# Reading an interface: a minibinder for rabbit 15 kDa protein A

We start with a 92-residue minibinder lying against rabbit 15 kDa protein A. Its third strand pairs with an edge strand of the target, and its second helix rests alongside.

Target sequence: IPRRRLRYEEVVAQALQFYNEGQQGQPLFRLLEATPPPSLNSKSRIPLNFRIKETVCIFTLDRQPGNCAFREGGEERICRGAFVRRRWVRALTLRCDRDQRRQPEFPRVTRPAGPTA

Starting design: NMIKFLKKELKKFVSDEKKREEFLKHFKEMLKELLKEIKKQVDDDYDFHFKHHVEEDDDGDDKTLKVLFFIYFKEKKGKSEFQIILEITIKN

This is the structural model for those sequences.
């Protein structure tokens, strides 16, 4: 019996890479946390649950996500889906929604009264 | 049409017609299952669009073709949006 296991963290990293590639010209997102399923007994389908946050970088083909700082007050998203692997096809189904948790208020705009430094 | 596009790319890369038809059969089966799974998550009809990307890796005698489909779904009456990324990897 083959002992090929996919680590959940590896699957999530691949999913995030694909997500960012589909977001070309948009901010690059990085992983905040991944919630593994209770059991990984299925070899062909892995449920995904993870959170991501906007970075200060814009996606480019040569950018590595680990080097991009999170944007202060950046958008957070909750992602759910599944990774499915069957023969020659790997499929990722993914839905990422804006996290409705309390977020920082909008960044301050410069006031006309010229604040003191 | 995703099937038609994949068939074209397979003809360019795989000369064996029987092998091409086997790839197409399994791709169609997997796509059907994924669409059923998405239908369970949405309450309504949906619109979809797809984009594709093709990568070819020539490592000496071993050639690899990757075809990626980025599929975006939006519920017609809801606010839900989904995406599916399909990666087909074919080795010579």
């Amino acid at each position: 019996i083959p002992r090929r296991r996919l680590r959940y963290e590896e699957v999530v990293a691949q999913a995030l890479q694909f997500y960012n590639e589909g977001q070309q010209g948009q901010p690059l997102f990085r992983l905040l946390e991944a919630t593994p399923p209770p059991s990984l007994n299925s070899k062909s389908r892995i449920p995904l649950n993870f959170r991501i946050k906007e970075t200060v970088c814009i996606f480019t083909l040569d950018r590595q996500p680990g080097n991009c700082a999170f944007r202060e007050g950046g958008e957070e998203r909750i992602c759910r889906g599944a990774f499915v692997r069957r023969r020659w096809v790997r499929a990722l189904t993914l839905r990422c929604d804006r996290d409705q948790r309390r977020q920082p208020e909008f960044p301050r705009v410069t006031r006309p009264a010229g604040p003191t430094a | 049409n995703m099937i038609k596009f994949l068939k074209k790319e397979l003809k360019k890369f795989v000369s064996d017609e029987k092998k091409r038809e086997e790839f197409l059969k399994h791709f169609k089966e997997m796509l059907k299952e994924l669409l059923k799974e998405i239908k369970k998550q949405v309450d309504d009809d949906y619109d979809f669009h797809f984009k594709h990307h093709v990568e070819e890796d020539d490592d000496g005698d071993d050639k690899t073709l990757k075809v990626l489909f980025f599929i975006y779904f939006k519920e017609k009456k809801g606010k839900s949006e989904f995406q599916i990324i399909l990666e087909i990897t074919i080795k010579n």

Binder residues Gln83, Ile85, Glu87 and Thr89 make backbone hydrogen bonds with the target's Leu94, Leu92, Arg90 and Trp88, respectively. On one face of this shared sheet, binder side chains reach Phe18 and Tyr19 in a target helix. On the other, binder helix 2 covers the target's hairpin around Trp88.

All structures and binding effects here are computed and would need testing by experiment. Each trial mutates the best design so far, which we call the template.

## Trial 1: L34V

With L34V, predicted affinity holds steady. Leu34, in binder helix 2, rests on target Ala91, whereas the shorter valine only grazes Ala91 and nearby Thr93. Some slack seems tolerable here, and we keep the starting template.

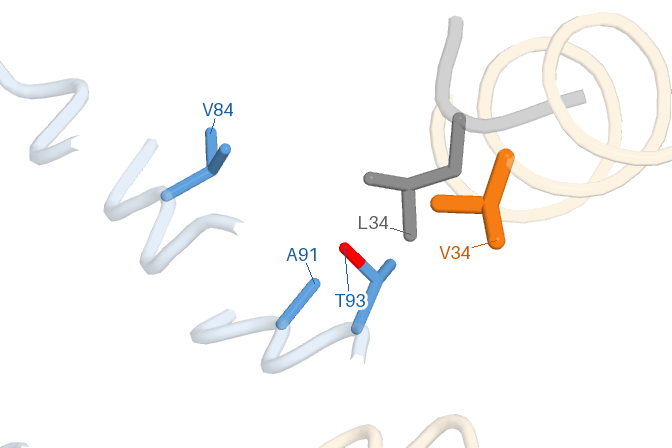
L34V beside target Val84, Ala91 and Thr93, with the old side chain gray, the new one orange and target residues blue. Only one of the repeated predictions is pictured each time, with dashes for its possible hydrogen bonds; the text counts only contacts that most of the models share.

## Trial 2: H26Y+L34W+F70N

Next comes H26Y+L34W+F70N, and predicted affinity hardly moves. On helix 2, Tyr26 trades histidine's hydrogen bond to target Arg87 for one to the backbone of target Arg86, while Trp34 spreads over target Val84, Val89 and Ala91. On strand 2, Asn70 gives up a faint touch on the target helix. Gains and losses may cancel.

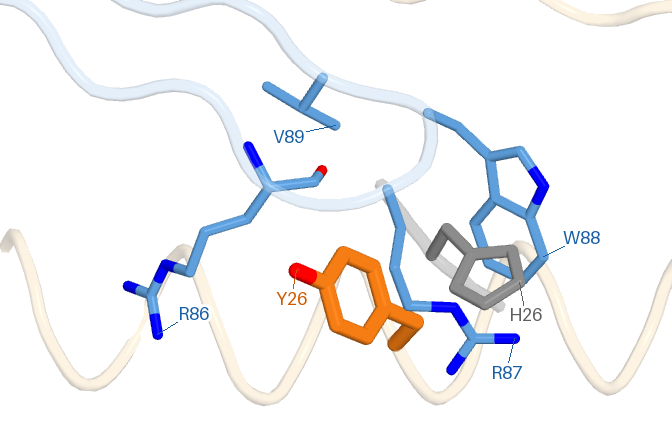
H26Y with target Arg86, Arg87, Trp88 and Val89.

## Trial 3: I84H+I85F

Predicted affinity falls with I84H+I85F. In the template's pairing strand, Ile84 meets target Thr93, and Ile85 fits against target Phe18 and Leu92. The variant cannot be placed reliably, so we cannot read its contacts. Rings may crowd the seam, or the strand may miss its beta-branched residues, which favor an extended backbone.

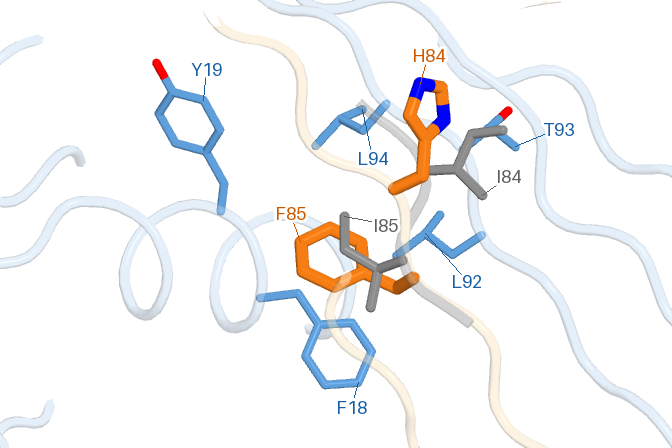
I84H+I85F among target Phe18, Tyr19, Leu92, Thr93 and Leu94.

## Trial 4: E33I

E33I leaves predicted affinity about where it was. Glu33 on helix 2 forms a salt bridge with target Arg86, which isoleucine merely brushes. The bridge seems dispensable, perhaps because pairing charges costs them favorable interactions with water.

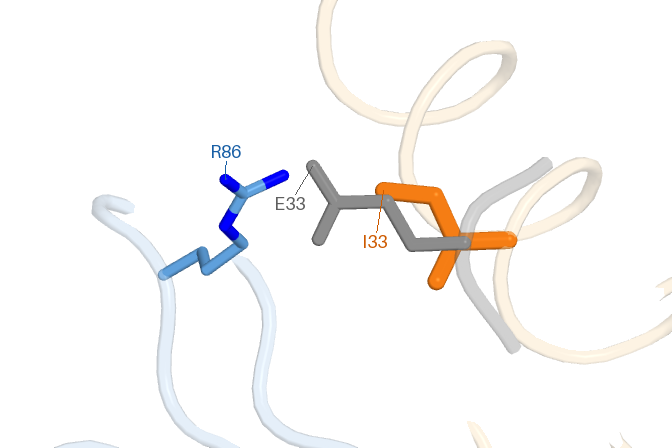
E33I next to target Arg86.

## Trial 5: E22F

For E22F, predicted affinity is essentially unchanged. Glu22 on helix 2 skims the target's loop, while phenylalanine settles against Trp88 in that loop. Binder His26, however, loses its packing against target Arg87. A new aromatic contact need not bring a net gain.

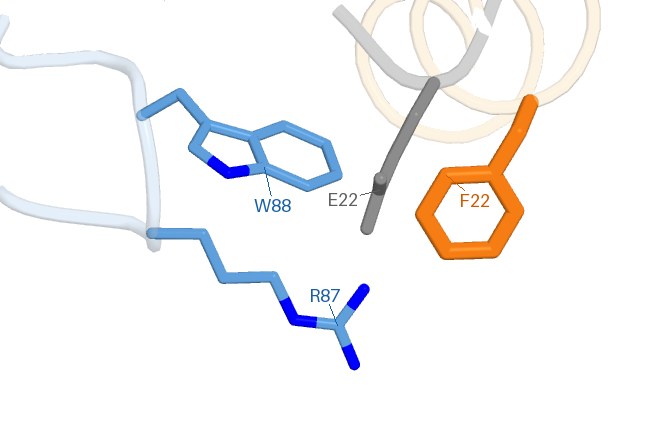
E22F beside target Arg87 and Trp88.

## Trial 6: E22V+S80Y

When we try E22V+S80Y, predicted affinity falls. Binder Val22 touches target Trp88. In the loop before strand 3, Tyr80 lies against target Arg95 and Asp97 but lacks serine's hydrogen bond to that arginine. The lost bond is a plausible cause, though neither mutation is tested alone.

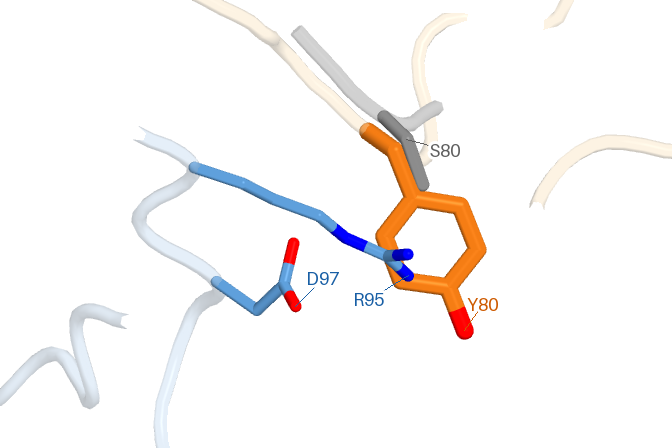
S80Y near target Arg95 and Asp97, with the old binder laid onto the new pose.

## Trial 7: F82Q+L86Y

F82Q+L86Y makes predicted affinity fall sharply. In the template's third strand, Phe82 leans on target Arg95 and Leu86 on target Ala91. No dependable pose emerges for the variant. Glutamine may supply too little nonpolar surface, or tyrosine may be too large for leucine's space.

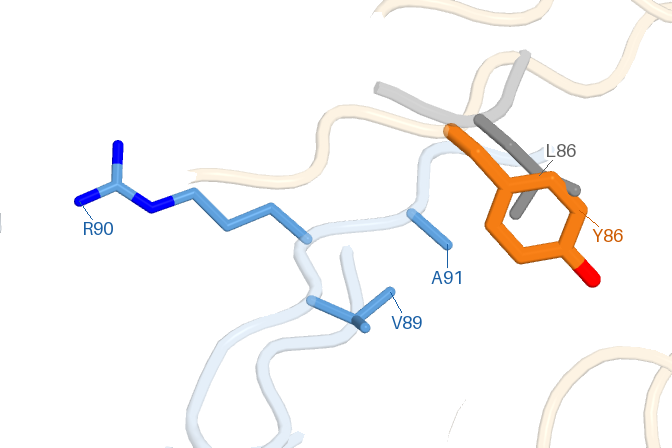
L86Y opposite target Val89, Arg90 and Ala91.

## Trial 8: F70V+L86D+E87D

Now take F70V+L86D+E87D: predicted affinity falls steeply. In the template, Phe70 grazes the target helix, Leu86 covers target Ala91, and Glu87 pairs its backbone with target Arg90. The new arrangement is uncertain. Aspartate is a poor strand former, and at binder position 86 it probably puts a charge in nonpolar surroundings.

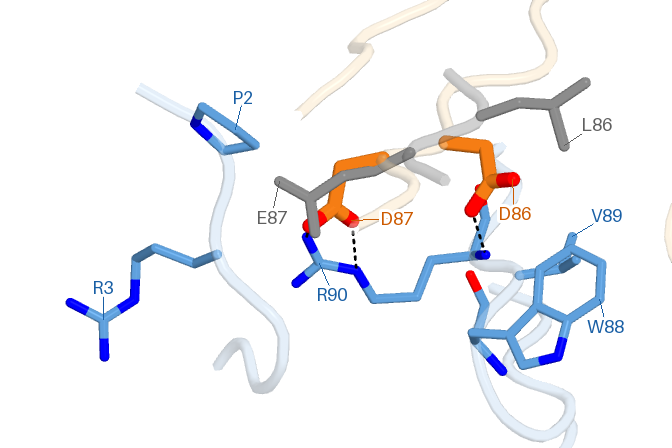
L86D+E87D with target Trp88, Val89 and Arg90, the old binder overlaid on the new pose.

## Trial 9: E33I+K79D+I85V

With E33I+K79D+I85V, predicted affinity rises sharply, and this becomes the template. Binder Ile33 gives up the bridge to target Arg86. In the binder's loop, Lys79 has no steady partner, but aspartate reaches target Arg98. On strand 3, Val85 keeps its contact with target Phe18 and its backbone bond to target Leu92. Elsewhere, binder Tyr72 and Glu81 gain hydrogen bonds to the target helix.

E33I alone is neutral, which points toward the other mutations without separating them. An acid should suit the arginine better than lysine does, and the smaller valine may let the helix settle closer.

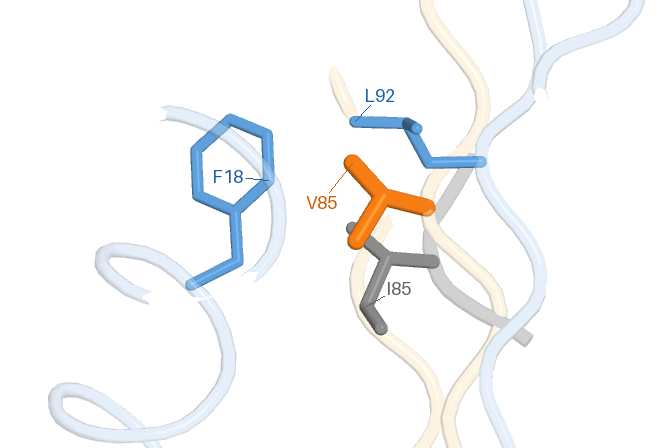
I85V beside target Phe18 and Leu92.

## Trial 10: E81I+L86A+E87Y

Predicted affinity falls a long way with E81I+L86A+E87Y. Along strand 3, Ile81 forfeits glutamate's hydrogen bonds to target Tyr19 and Gln23, its salt bridge to target Arg77 and its backbone pairing with target Cys96. Binder Ala86 scarcely reaches target Ala91, and binder Tyr87 keeps the backbone bond to target Arg90 but loses the salt bridge. Any of these could contribute.

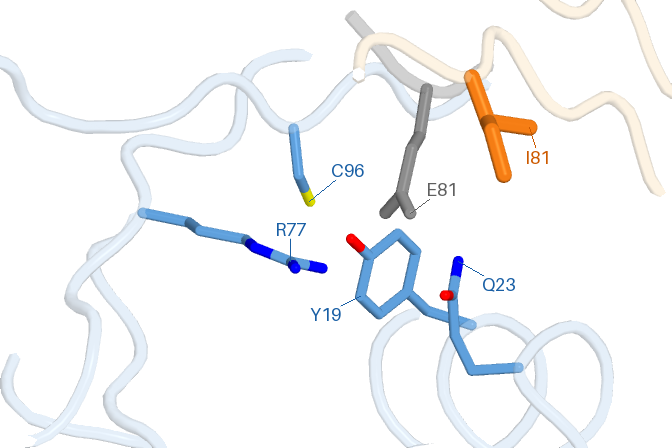
E81I among target Tyr19, Gln23, Arg77 and Cys96.

## Trial 11: Q83V

After Q83V, predicted affinity stays level. This strand 3 position loses its hydrogen bond to the backbone of target Ala15, but valine still touches target Tyr19 and pairs with target Leu94. A polar side chain appears optional here.

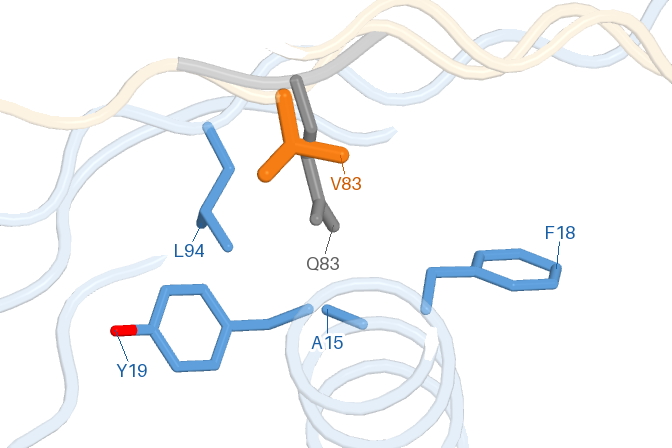
Q83V with target Ala15, Phe18, Tyr19 and Leu94.

## Trial 12: F82L+Q83L+I84V

F82L+Q83L+I84V brings no clear change in predicted affinity. Binder position 82 shifts from target Arg95 to Leu94, binder Leu83 turns to target Phe18, and binder Val84 sits against target Thr93. The strand seems to accept these nonpolar replacements, although binder Tyr72 and Asp79 lose contacts. The template stays.

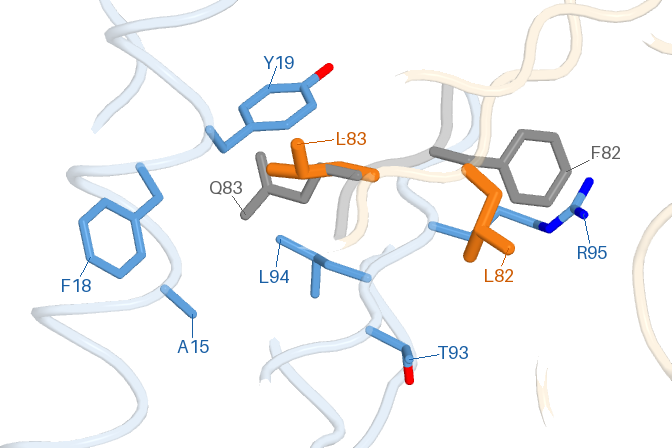
F82L+Q83L near target Phe18, Tyr19, Leu94 and Arg95.

## Trial 13: F23M+F82L+L86D

With F23M+F82L+L86D, we see predicted affinity fall heavily. The template's Phe23, Phe82 and Leu86 touch target Trp88, Arg95 and Ala91, respectively; the variant has no trustworthy placement. Since F82L is tolerated in trial 12 and L86D also appears in trial 8, the aspartate is our main suspect, though unproven.

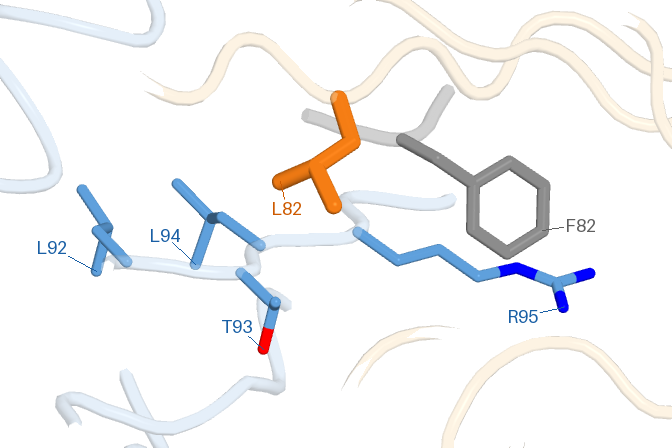
F82L alongside target Leu92, Thr93, Leu94 and Arg95.

## Trial 14: Y46W+Q83L

Predicted affinity rises slightly with Y46W+Q83L, and both mutations join the template. On binder strand 1, tryptophan reaches target Arg95, where tyrosine makes no lasting contact. Binder Leu83 gives up glutamine's bond to target Ala15 and nestles among target Phe18, Tyr19 and Leu94. A broad ring suits arginine and leucine suits a nonpolar cluster, so either could be responsible.

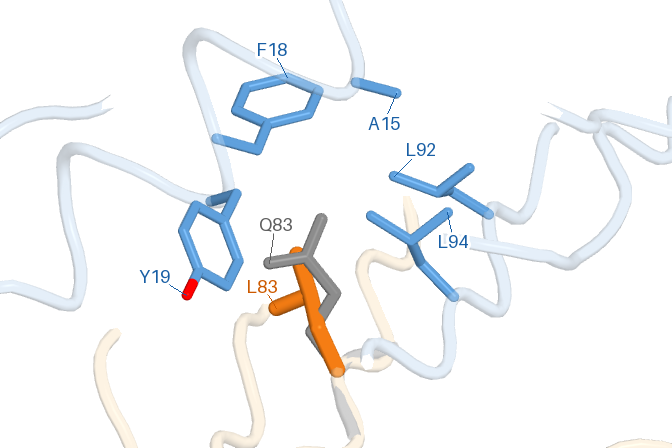
Q83L among target Ala15, Phe18, Tyr19, Leu92 and Leu94.

## Trial 15: L34S+S80L+I88V

For L34S+S80L+I88V, predicted affinity falls a little. Binder Ser34 retains only a trace of leucine's contact with target Ala91. Binder Leu80 touches target Arg95 and Asp97 without serine's hydrogen bonds to them, while position 88 on strand 3 stays loosely engaged. The first two mutations look the likelier causes.

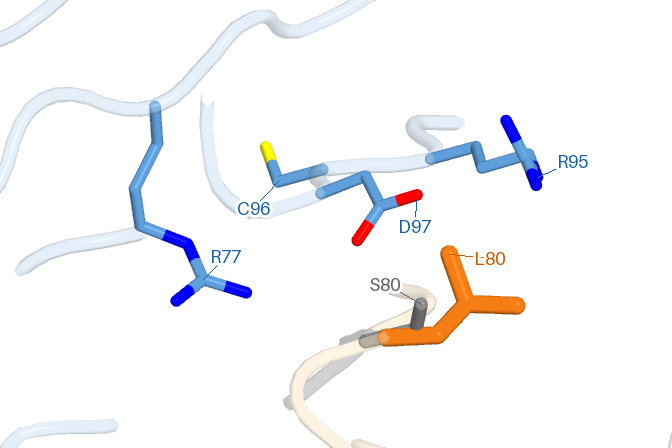
S80L near target Arg77, Arg95, Cys96 and Asp97.

## Trial 16: M30W

M30W causes predicted affinity to fall. From helix 2, Met30 stretches across target Arg86, Val89 and Ala91. Tryptophan loses the arginine, and binder neighbors Glu22, His26 and Leu34 each lose packing too. The rigid ring may prop the helix away where flexible methionine fits.

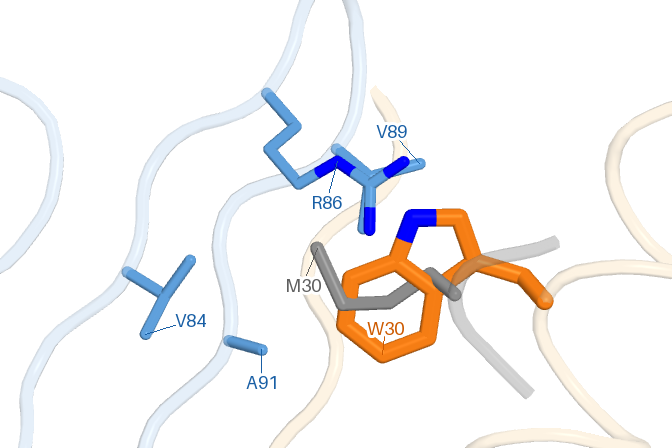
M30W over target Val84, Arg86, Val89 and Ala91.

## Trial 17: F82W

Turning to F82W, we find that predicted affinity falls. The template's Phe82 spans target Thr93, Leu94 and Arg95. Tryptophan lets go of the threonine, and contacts from binder Leu34 and Gln41 change, suggesting that the larger ring disturbs helix 2.

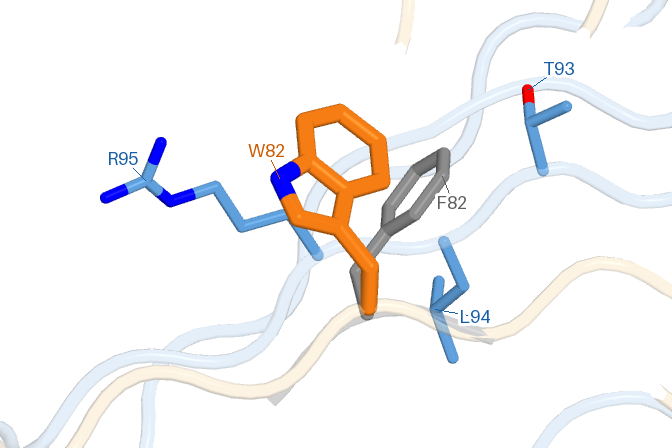
F82W against target Thr93, Leu94 and Arg95.

## Trial 18: L34F+W46G

Predicted affinity falls with L34F+W46G. Binder Phe34 extends beyond target Ala91 to Val84 and Thr93, but other helix contacts slip, and binder Gly46 abandons target Arg95. Glycine may also loosen strand 1. We cannot divide the cost between the mutations.

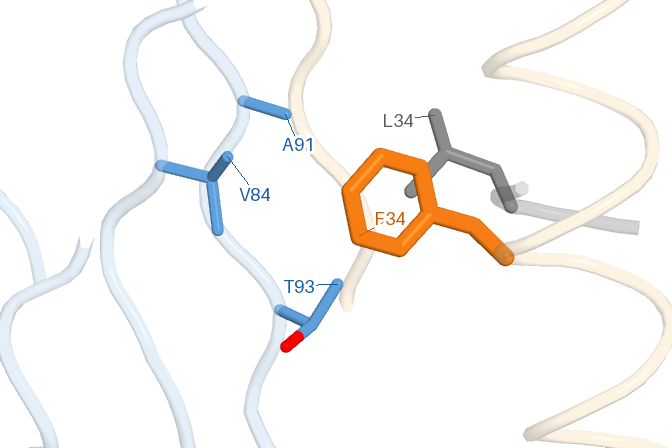
L34F with target Val84, Ala91 and Thr93.

## Trial 19: F23Y

With F23Y, predicted affinity rises, and we carry the mutation forward. Either ring on helix 2 rests against target Trp88. Binder Ile84 and Ile88 gain contacts with target Thr93 and Val89, hinting at better seating. The added hydroxyl shows no bond to the target, so the contacts do not fully explain the rise.

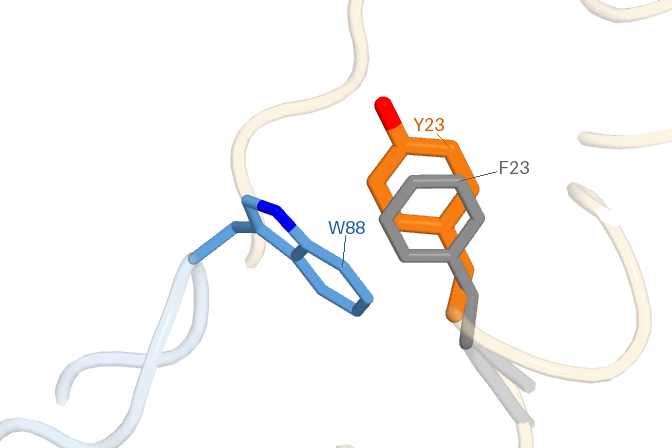
F23Y beside target Trp88.

## What this target wants

The best design overall comes from trial 19 and carries F23Y+E33I+Y46W+K79D+Q83L+I85V. Its predicted affinity is far above that of the start, and its interface is modelled with confidence.

Final design: NMIKFLKKELKKFVSDEKKREEYLKHFKEMLKILLKEIKKQVDDDWDFHFKHHVEEDDDGDDKTLKVLFFIYFKEKKGDSEFLIVLEITIKN

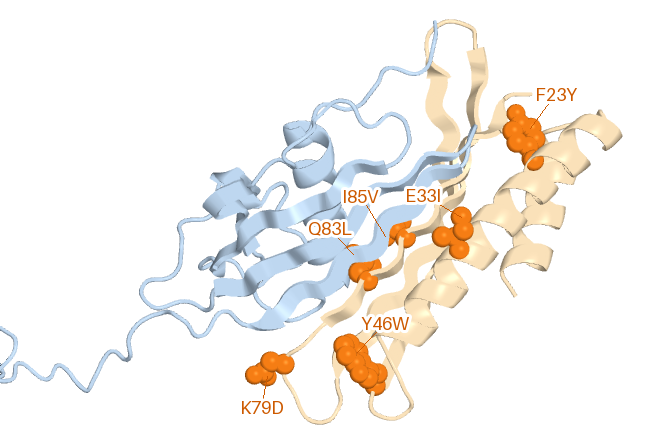
The final complex, with the target pale blue, the binder pale orange and side chains that differ from the start as orange spheres.

The predictions favor a binder strand paired along the target's edge from Trp88 to Cys96. On that strand, they favor moderate nonpolar side chains: Leu83 and Val85 toward the patch around target Phe18, Phe82 beside target Arg95, and Leu86 over target Ala91. Every variant replacing binder Leu86 falls sharply in predicted affinity, though always alongside other mutations.

Around this core, the favored designs answer the target's arginines with acids: binder Asp79, Glu81 and Glu87 meet target Arg98, Arg77 and Arg90. Binder Ser80 hydrogen bonds to target Arg95 and Asp97, with binder Trp46 resting on that arginine. On helix 2, the preference is for Tyr23 against target Trp88 and flexible Met30 across the hairpin, while positions 22, 33 and 34 allow more variety.

The predictions argue against tryptophan at binder positions 30 and 82. More tentatively, from combined mutations, they discourage rings at 84 and 85, removing the polar bonds at 80 and 81, and anything charged, tiny or bulky at 86.